Side-chain replacements in a minibinder against a bacterial DUF4303 domain-containing protein

This site mixes acidic side chains, hydrophobic patches and exposed backbone, so a binder must complement charge and cover nonpolar surface without stranding polar groups. The target is a bacterial DUF4303 domain-containing protein, and the binder is a helical chain of 66 residues. All structures and binding outcomes here are computed predictions, not measurements.

Target sequence: MNYSDDIFEKLVATIEEATSQAAIDLFNSTNETFYFFVLSTTGEALAPFVSAWSYEALKKQSIAQNWDAYDIADFKWSSIDSPYLEFGSQYFHQVNQAFLDRIDIHSLKTEVEYEKEFNFRINAMEEALHRCDMKGIFSLNQARSEIMINVEVLPPDYTNTIRAKKLNPIESIQIWLKEAAETVE

Starting binder, the initial working design: DDFEEELKRLFKEKFPDEEDEIEDVIEELAEEFKEQIKRSRRSPRRLRRDYIFRAIYYFEDYRERR

The predicted pose of the binder on its target:
């Protein structure tokens, strides 16, 4: 048995459990149609957090903030500007601890070591979100085709597009691909 | 410049005791922001918010580990 596979599996399971609880809570606590649900992290692959947008939340925010069309386009796919930023954070204590228990990524001295740790973490987030999807989490209260799921690195780059294509049926990401996705260059 | 000064001000406000060890990180983030403005599909104001969030998230992790 590969010891590193066991460590990876435990991290995935920890993220999956937190993500499932947050998603179920979100989707059952509102009567809204969500078009965006992400595990977000940064270029350091720190502990992920949930963010999401619904059409109802976008409209409510646009009215409250008096957004014009330019503003709405700017906020529509922004995880950090959502009223659901860090939703379900009470379920993420074990995720936060699991990431703190890993090596401090800031202490790694070579780009190869950094990329290995970064990819280990991002891949765990991606697999966890995939498992949530396979359990039907993103079709509980609405058609799966209506919602894009992703693991998002902030600020966004083209790896977010690569992951979105892996995680979703094409129907659920067509608008995002047109409006927001970073291109491969 | 204005962005780097904003990060320094925000950092001093939120993390007053940690100035010396993370100034290099602030400078690196500010330089990356300047480059991303040139290339990204995101508006400069959206990128600015993303980088401020990233900086805060980094510093919170840094403090948790100390």
């Amino acid at each position: 048995m590969n010891y590193s596979d066991d460590i990876f599996e435990k991290l995935v399971a920890t993220i999956e459990e937190a993500t499932s609880q947050a998603a179920i809570d979100l989707f059952n606590s509102t009567n809204e149609t969500f078009y965006f649900f992400v595990l977000s992290t940064t270029g350091e692959a720190l502990a992920p957090f949930v963010s999401a947008w619904s059409y109802e939340a976008l409209k409510k925010q646009s009215i409250a903030q008096n957004w014009d069309a330019y503003d709405i386009a700017d906020f529509k796919w922004s995880s950090i500007d959502s009223p659901y930023l860090e939703f379900g954070s009470q379920y993420f204590h074990q995720v936060n601890q699991a990431f703190l228990d890993r090596i401090d990524i800031h202490s790694l001295k070579t780009e190869v070591e950094y990329e290995k740790e970064f990819n280990f973490r991002i891949n765990a987030m991606e697999e966890a979100l995939h498992r949530c999807d396979m359990k039907g989490i993103f079709s509980l209260n609405q058609a799966r085709s209506e919602i894009m799921i992703n693991v998002e690195v902030l600020p966004p780059d083209y790896t977010n597009t690569i992951r979105a294509k892996k995680l979703n049926p094409i129907e659920s990401i067509q608008i995002w691909l047109k409006e927001a996705a970073e291109t491969v260059e | 410049d204005d962005f780097e000064e904003e990060l320094k001000r925000l950092f001093k406000e939120k993390f007053p005791d940690e100035e010396d060890e993370i100034e290099d990180v602030i400078e690196e983030l500010a330089e990356e922001f300047k480059e991303q403005i040139k290339r990204s599909r995101r508006s400069p104001r959206r990128l600015r918010r993303d980088y401020i969030f990233r900086a805060i998230y980094y510093f919170e992790d840094y403090r948790e580990r100390r």

The first variant places tryptophan, phenylalanine and glutamine at Tyr57, Asp61 and Arg65, respectively, in the binder's third helix. Tyr57 lies against target Thr42, Leu46 and Phe49, Asp61 touches target Leu46, and Arg65 hydrogen-bonds to the target backbone at Phe99, Leu100 and Arg102. The set is predicted to diminish binding. Phe61 gains hydrophobic contacts, but the lost backbone bonds of Arg65, and that of Tyr57 to target Ala47, may outweigh them.

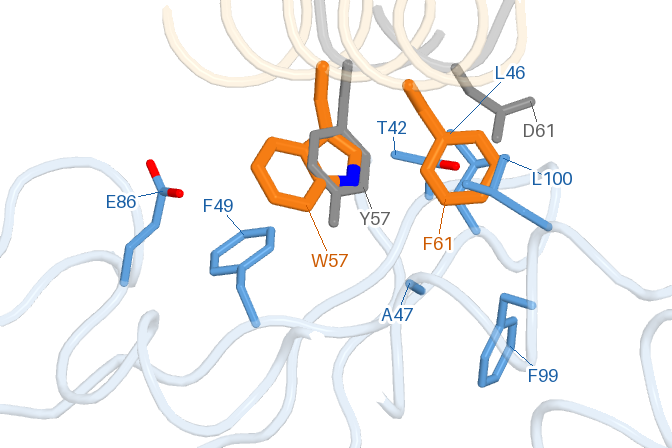
Tryptophan in place of Tyr57 and phenylalanine in place of Asp61 near target Leu46, Phe49 and Leu100, with old side chains gray, new ones orange and target residues blue. Dashes in these pictures mark polar contacts in a single prediction; the description keeps to bonds found in a majority of the models.

Next, the binder takes phenylalanine in place of Arg45, alanine in place of Phe53, asparagine in place of Tyr58 and serine in place of Arg65. Arg45 pairs with target Asp71 and Asp74, Phe53 covers target Phe49, Ile80 and Leu85, and Tyr58 meets target Glu44 and His106. Together they are predicted to diminish binding greatly. Asn58 hydrogen-bonds to both its neighbours, but Ala53 reaches only Ile80 and both arginines' polar contacts vanish, probably a larger loss.

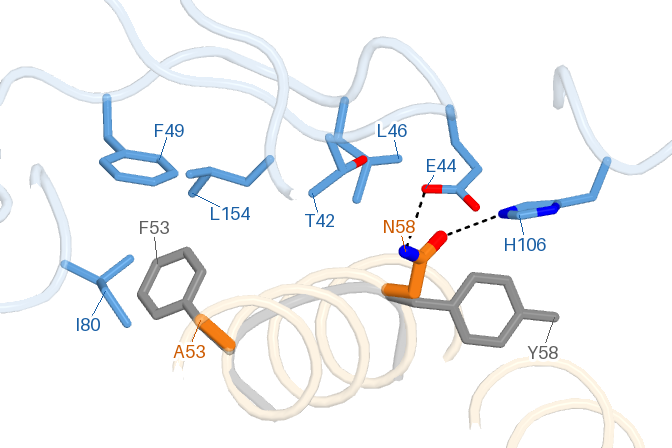
Asparagine in place of Tyr58 and alanine in place of Phe53, with target Glu44, Phe49, Ile80 and His106.

Another variant has valine in place of both Arg41 and Phe53, and isoleucine in place of Arg45. Arg41, in the loop before the third helix, bonds to the target backbone at Lys178, Glu179 and Ala181. Binding is predicted to diminish. Val41 only grazes that stretch, Ile45 has no stable partner and Val53 keeps just target Ile80. These short hydrocarbons seem to lack the reach and, at 41 and 45, the hydrogen-bond donors.

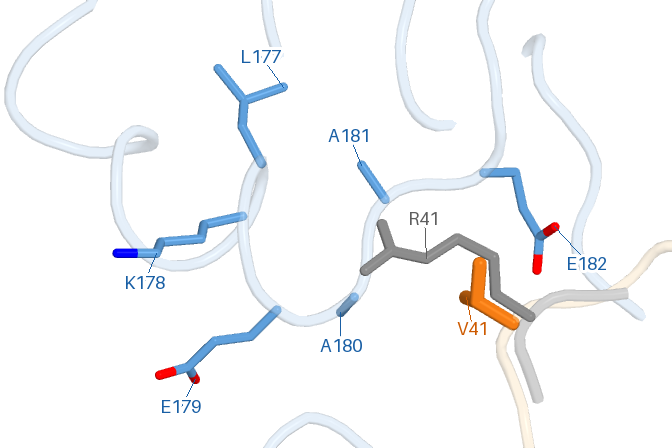
Valine in place of Arg41, beside target residues Leu177 to Glu182.

Valine then stands in place of binder Arg45 and Arg65, and histidine in place of Tyr58 and Arg46, which rests on target Ser78. The prediction is greatly diminished binding. His46 hydrogen-bonds to target Asp74 and Ser78, and His58 to target His106, but neither valine holds a contact. The new bonds apparently cannot repay the loss of both arginine networks.

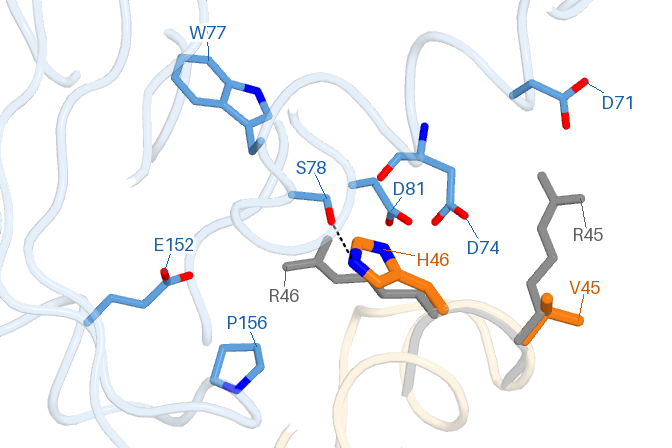
Histidine in place of Arg46 and valine in place of Arg45, near target Asp71, Asp74 and Ser78.

The following variant has tyrosine in place of Ser43, isoleucine in place of Arg46, arginine in place of Leu47 and glycine in place of Tyr57. Ser43 hydrogen-bonds to target Asp74, while Leu47 brushes target Pro155. This combination is predicted to diminish binding sharply. The binder shifts, and although Arg47 pairs with target Asp74 and Asp81, Tyr43 detaches and Arg41 loses backbone bonds. Glycine probably hurts by uncovering a hydrophobic patch and loosening the helix.

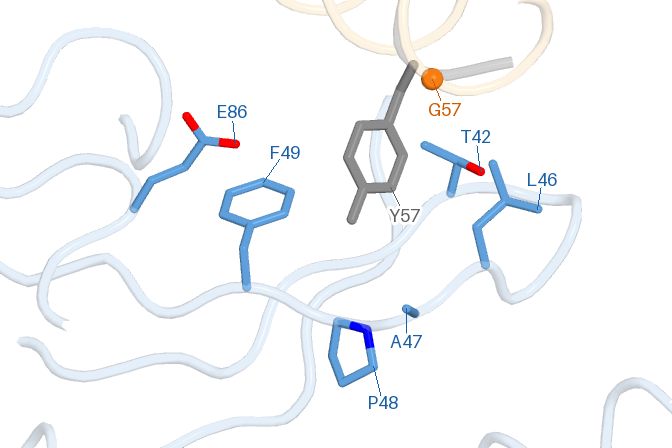
Glycine in place of Tyr57, facing target Thr42, Leu46 and Phe49.

Leucine is next introduced in place of binder Glu32, Asp50 and Tyr58, with threonine in place of Arg42. Glu32, in the second helix, has no lasting target contact. Asp50 touches target Pro155, and Arg42 contacts target Pro156, Ala180 and Glu182. The variant is predicted to boost binding and becomes the working design, with all four replacements carried forward. Leu50 nestles among target Ile80, Leu154 and Pro155, a setting that plausibly suits hydrocarbon better than carboxylate. Thr42 hydrogen-bonds to target Glu182 through side chain and backbone, Leu58 retains target Glu44, and Leu32 stays off the interface. No replacement can be credited alone.

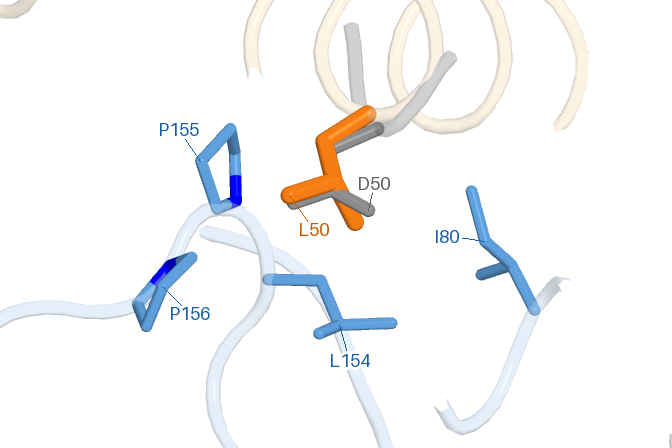
Leucine in place of Asp50, among target Ile80, Leu154 and Pro155.

On this background come methionine in place of Gln36, tyrosine in place of Arg49 and phenylalanine in place of Glu64. Gln36 bonds to the backbone of target Pro156, Arg49 forms salt bridges with target Asp74 and Asp81, and Glu64 touches target Leu100. Predicted binding is greatly diminished. The complex cannot be placed reliably, so the new contacts are unknown, though removing a positive charge between two aspartates is a plausible cause.

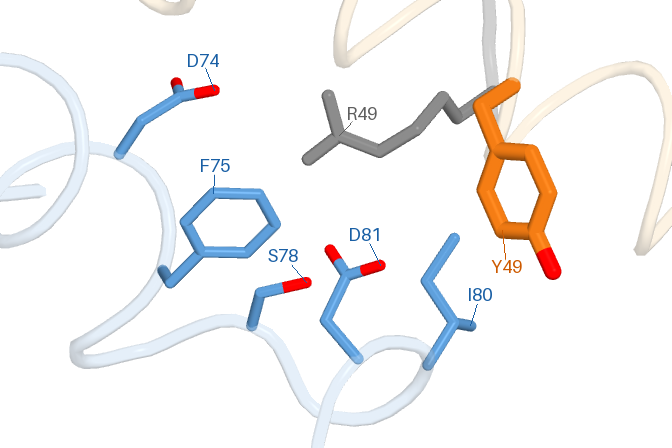
Tyrosine in place of Arg49, laid onto the earlier design's pose near target Asp74, Phe75 and Asp81.

A further variant carries histidine in place of Arg41, phenylalanine in place of Leu50, lysine in place of Arg54 and aspartate in place of Glu64. Arg41 now also bonds to the backbone of target Leu177, and Arg54 pairs with target Glu44. These replacements are predicted to diminish binding. Phe50, Lys54 and Asp64 largely preserve the old contacts, whereas His41 keeps only its main-chain bond to target Glu182. That is the clearest loss, though perhaps not the sole cause.

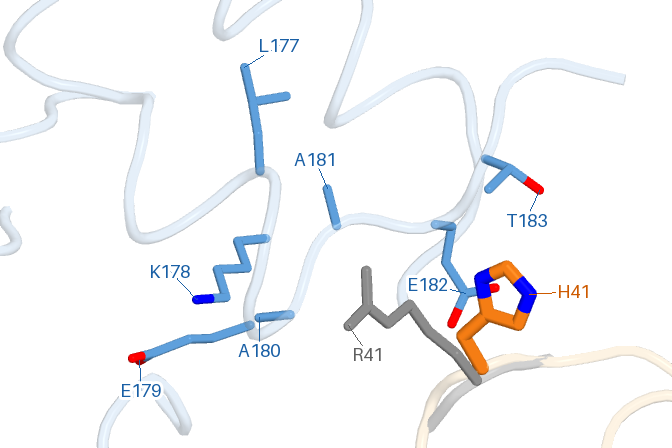
Histidine in place of Arg41, beside target residues Leu177 to Thr183.

The binder then receives tyrosine in place of Gln36, phenylalanine in place of Tyr57, whose contacts include the backbone of target Ala47, and asparagine in place of Arg65. The result is predicted to diminish binding substantially. Tyr36 still bonds to target Pro156 and Phe57 keeps the ring's packing, but the Ala47 bond disappears and Asn65 merely touches target Leu100. Arg41 also loosens, so several missing hydrogen bonds may add up.

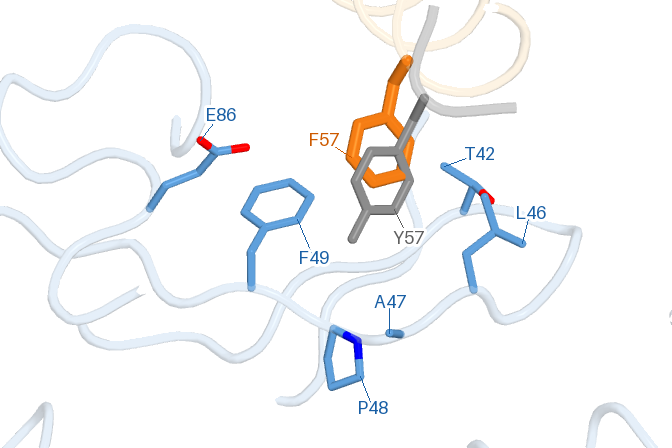
Phenylalanine in place of Tyr57, with target Thr42, Leu46, Ala47 and Phe49.

Alanine in place of Arg41 comes next, with phenylalanine in place of Tyr51, which lies on target Pro155, and tyrosine in place of Phe53, on the patch around target Ile80. Binding is predicted to diminish greatly. Both rings keep their packing, and Tyr53 adds a hydrogen bond to target Glu86. Ala41 loses all the side-chain bonds, a likely contributor, although a hydroxyl in the hydrophobic patch could also be costly.

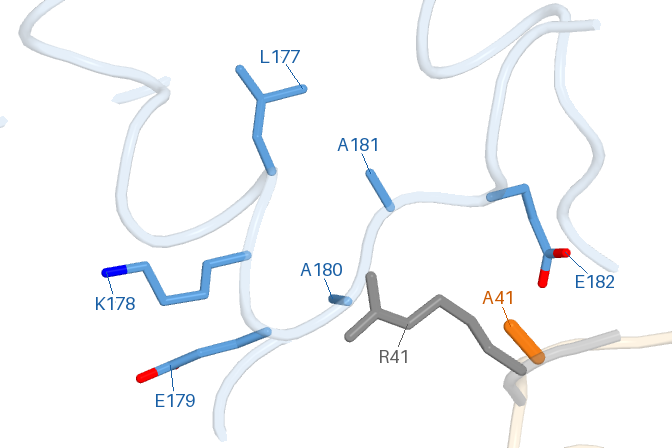
Alanine in place of Arg41, opposite target residues Leu177 to Glu182.

Another set puts phenylalanine in place of the salt-bridging Arg49, tryptophan in place of Tyr57 and threonine in place of the backbone-bonding Arg65. It is predicted to diminish binding severely. The binder repositions: its Phe49 moves to target Ile80 and Leu85, Trp57 reaches target Asn96 and Leu100, and Thr65 loses contact. Gln36, Ser40 and Arg41 also shed hydrogen bonds, suggesting that the old side chains helped keep the binder in register.

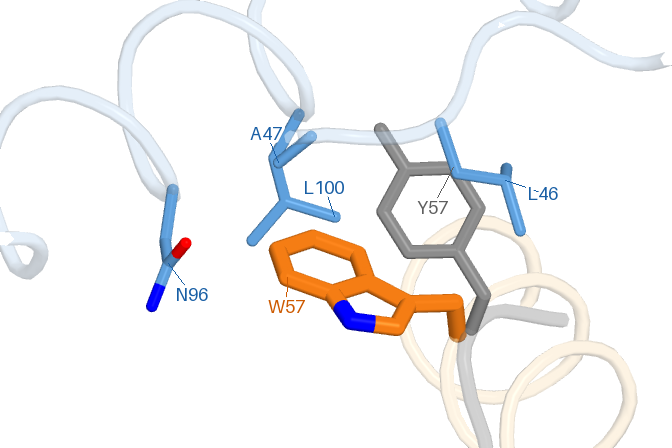
Tryptophan in place of Tyr57 near target Leu46, Asn96 and Leu100, with the old binder laid onto the new pose.

The next variant has glutamate in place of Arg41, isoleucine in place of Tyr51 and alanine in place of Leu58, the last two touching target Pro155 and Glu44, respectively. Diminished binding is predicted. Glu41 turns to target Thr183, while Ile51 and Ala58 scarcely reach the surface. A carboxylate cannot donate hydrogen bonds to backbone carbonyls, which may explain why it leaves the old site.

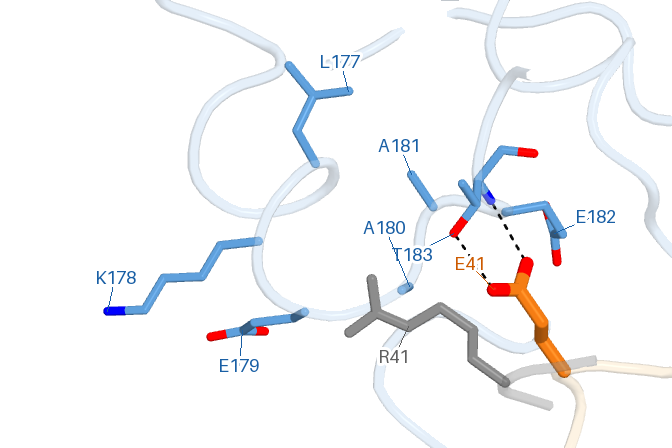
Glutamate in place of Arg41, with target residues Leu177 to Thr183.

Threonine in place of Arg41 is then combined with histidine in place of Arg46, now contacting target Trp77 and Ser78, and isoleucine in place of Arg65. The trio is predicted to diminish binding. Thr41 bonds to target Ala180, Ala181 and Glu182, and His46 to target Asp74 and Ser78. Ile65 forms no hydrogen bonds, making it a likely liability.

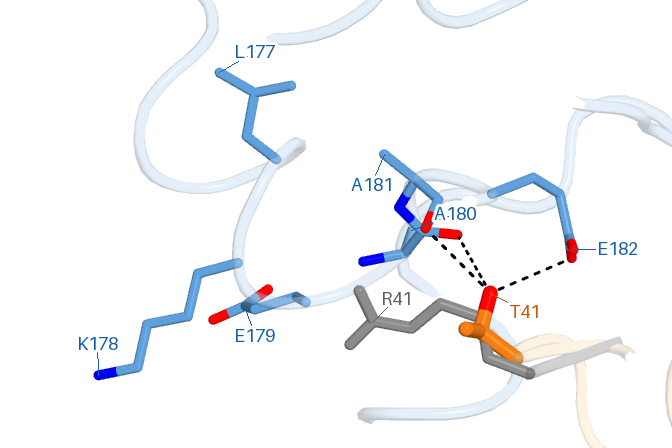
Threonine in place of Arg41, near target Ala180, Ala181 and Glu182.

The binder next takes lysine in place of Arg41, isoleucine in place of Thr42, which bonds to target Glu182, and leucine in place of Glu64, beside target Leu100. Predicted binding is essentially unchanged, and the working design stays. Lys41 keeps one backbone bond, to target Ala181, Ile42 meets target Pro156, and Leu64 retains Leu100. The full Arg41 network is thus apparently dispensable here, perhaps because positive charge remains and hydrophobic contact compensates.

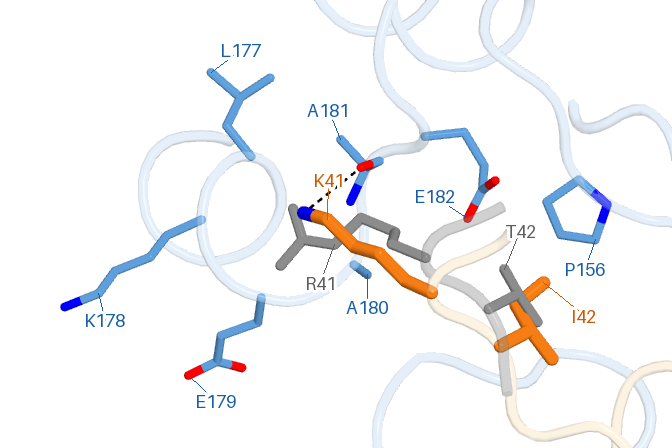
Lysine in place of Arg41 and isoleucine in place of Thr42, with target Pro156, Ala181 and Glu182.

A further variant has leucine in place of Phe11, phenylalanine in place of Leu29 and arginine in place of Tyr57. The first two, in the binder's first and second helices, make no stable target contact, while Tyr57 covers target Thr42, Leu46 and Phe49. The set is predicted to boost binding and is carried forward. Arg57 keeps Thr42 and Phe49 and forms a salt bridge with target Glu86, its long chain plausibly supplying both packing and charge. Phe29 grazes target Glu44 and binder Tyr62 gains target His106, so changes within the binder's fold may also contribute.

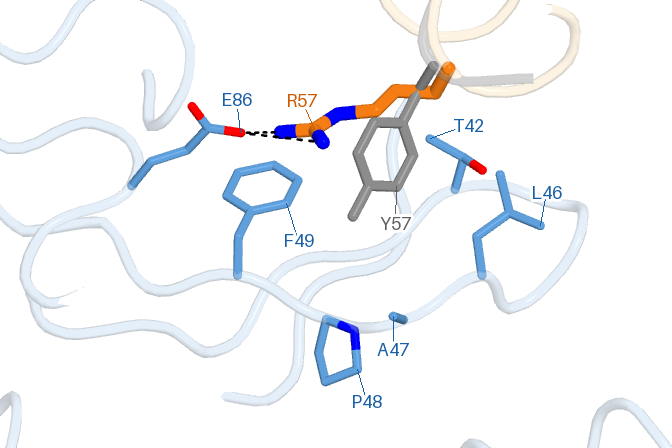
Arginine in place of Tyr57, with target Thr42, Phe49 and Glu86.

This variant is the best overall, with a confidently modelled interface and far stronger predicted binding than the start. It carries Leu11, Phe29, Leu32, Thr42, Leu50, Arg57 and Leu58.

Final sequence: DDFEEELKRLLKEKFPDEEDEIEDVIEEFAELFKEQIKRSRTSPRRLRRLYIFRAIRLFEDYRERR

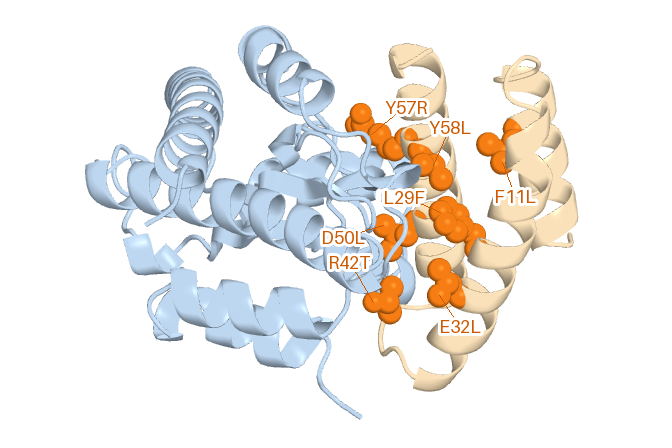
The final complex, with the target pale blue, the binder pale orange and side chains that differ from the start as orange spheres.

Because replacements came in groups, the preferences are inferences. The predictions favor a third helix that presents arginines to the target's acids: binder positions 45 and 49 to Asp71, Asp74 and Asp81, position 54 to Glu44, and position 57 to Glu86. They favor hydrophobic side chains between these, with Leu50 and Phe53 covering target Phe49, Ile80, Leu154 and Pro155. At the ends they favor long cationic donors for the target's backbone: arginine at 65, and arginine or possibly lysine at 41. They disfavor uncharged residues at 45, 49 and 65, neutral or acidic ones at 41, and small ones at 53. At 57, variants with glycine, phenylalanine or tryptophan all fare worse, suggesting that this position needs packing combined with a well-placed polar tip.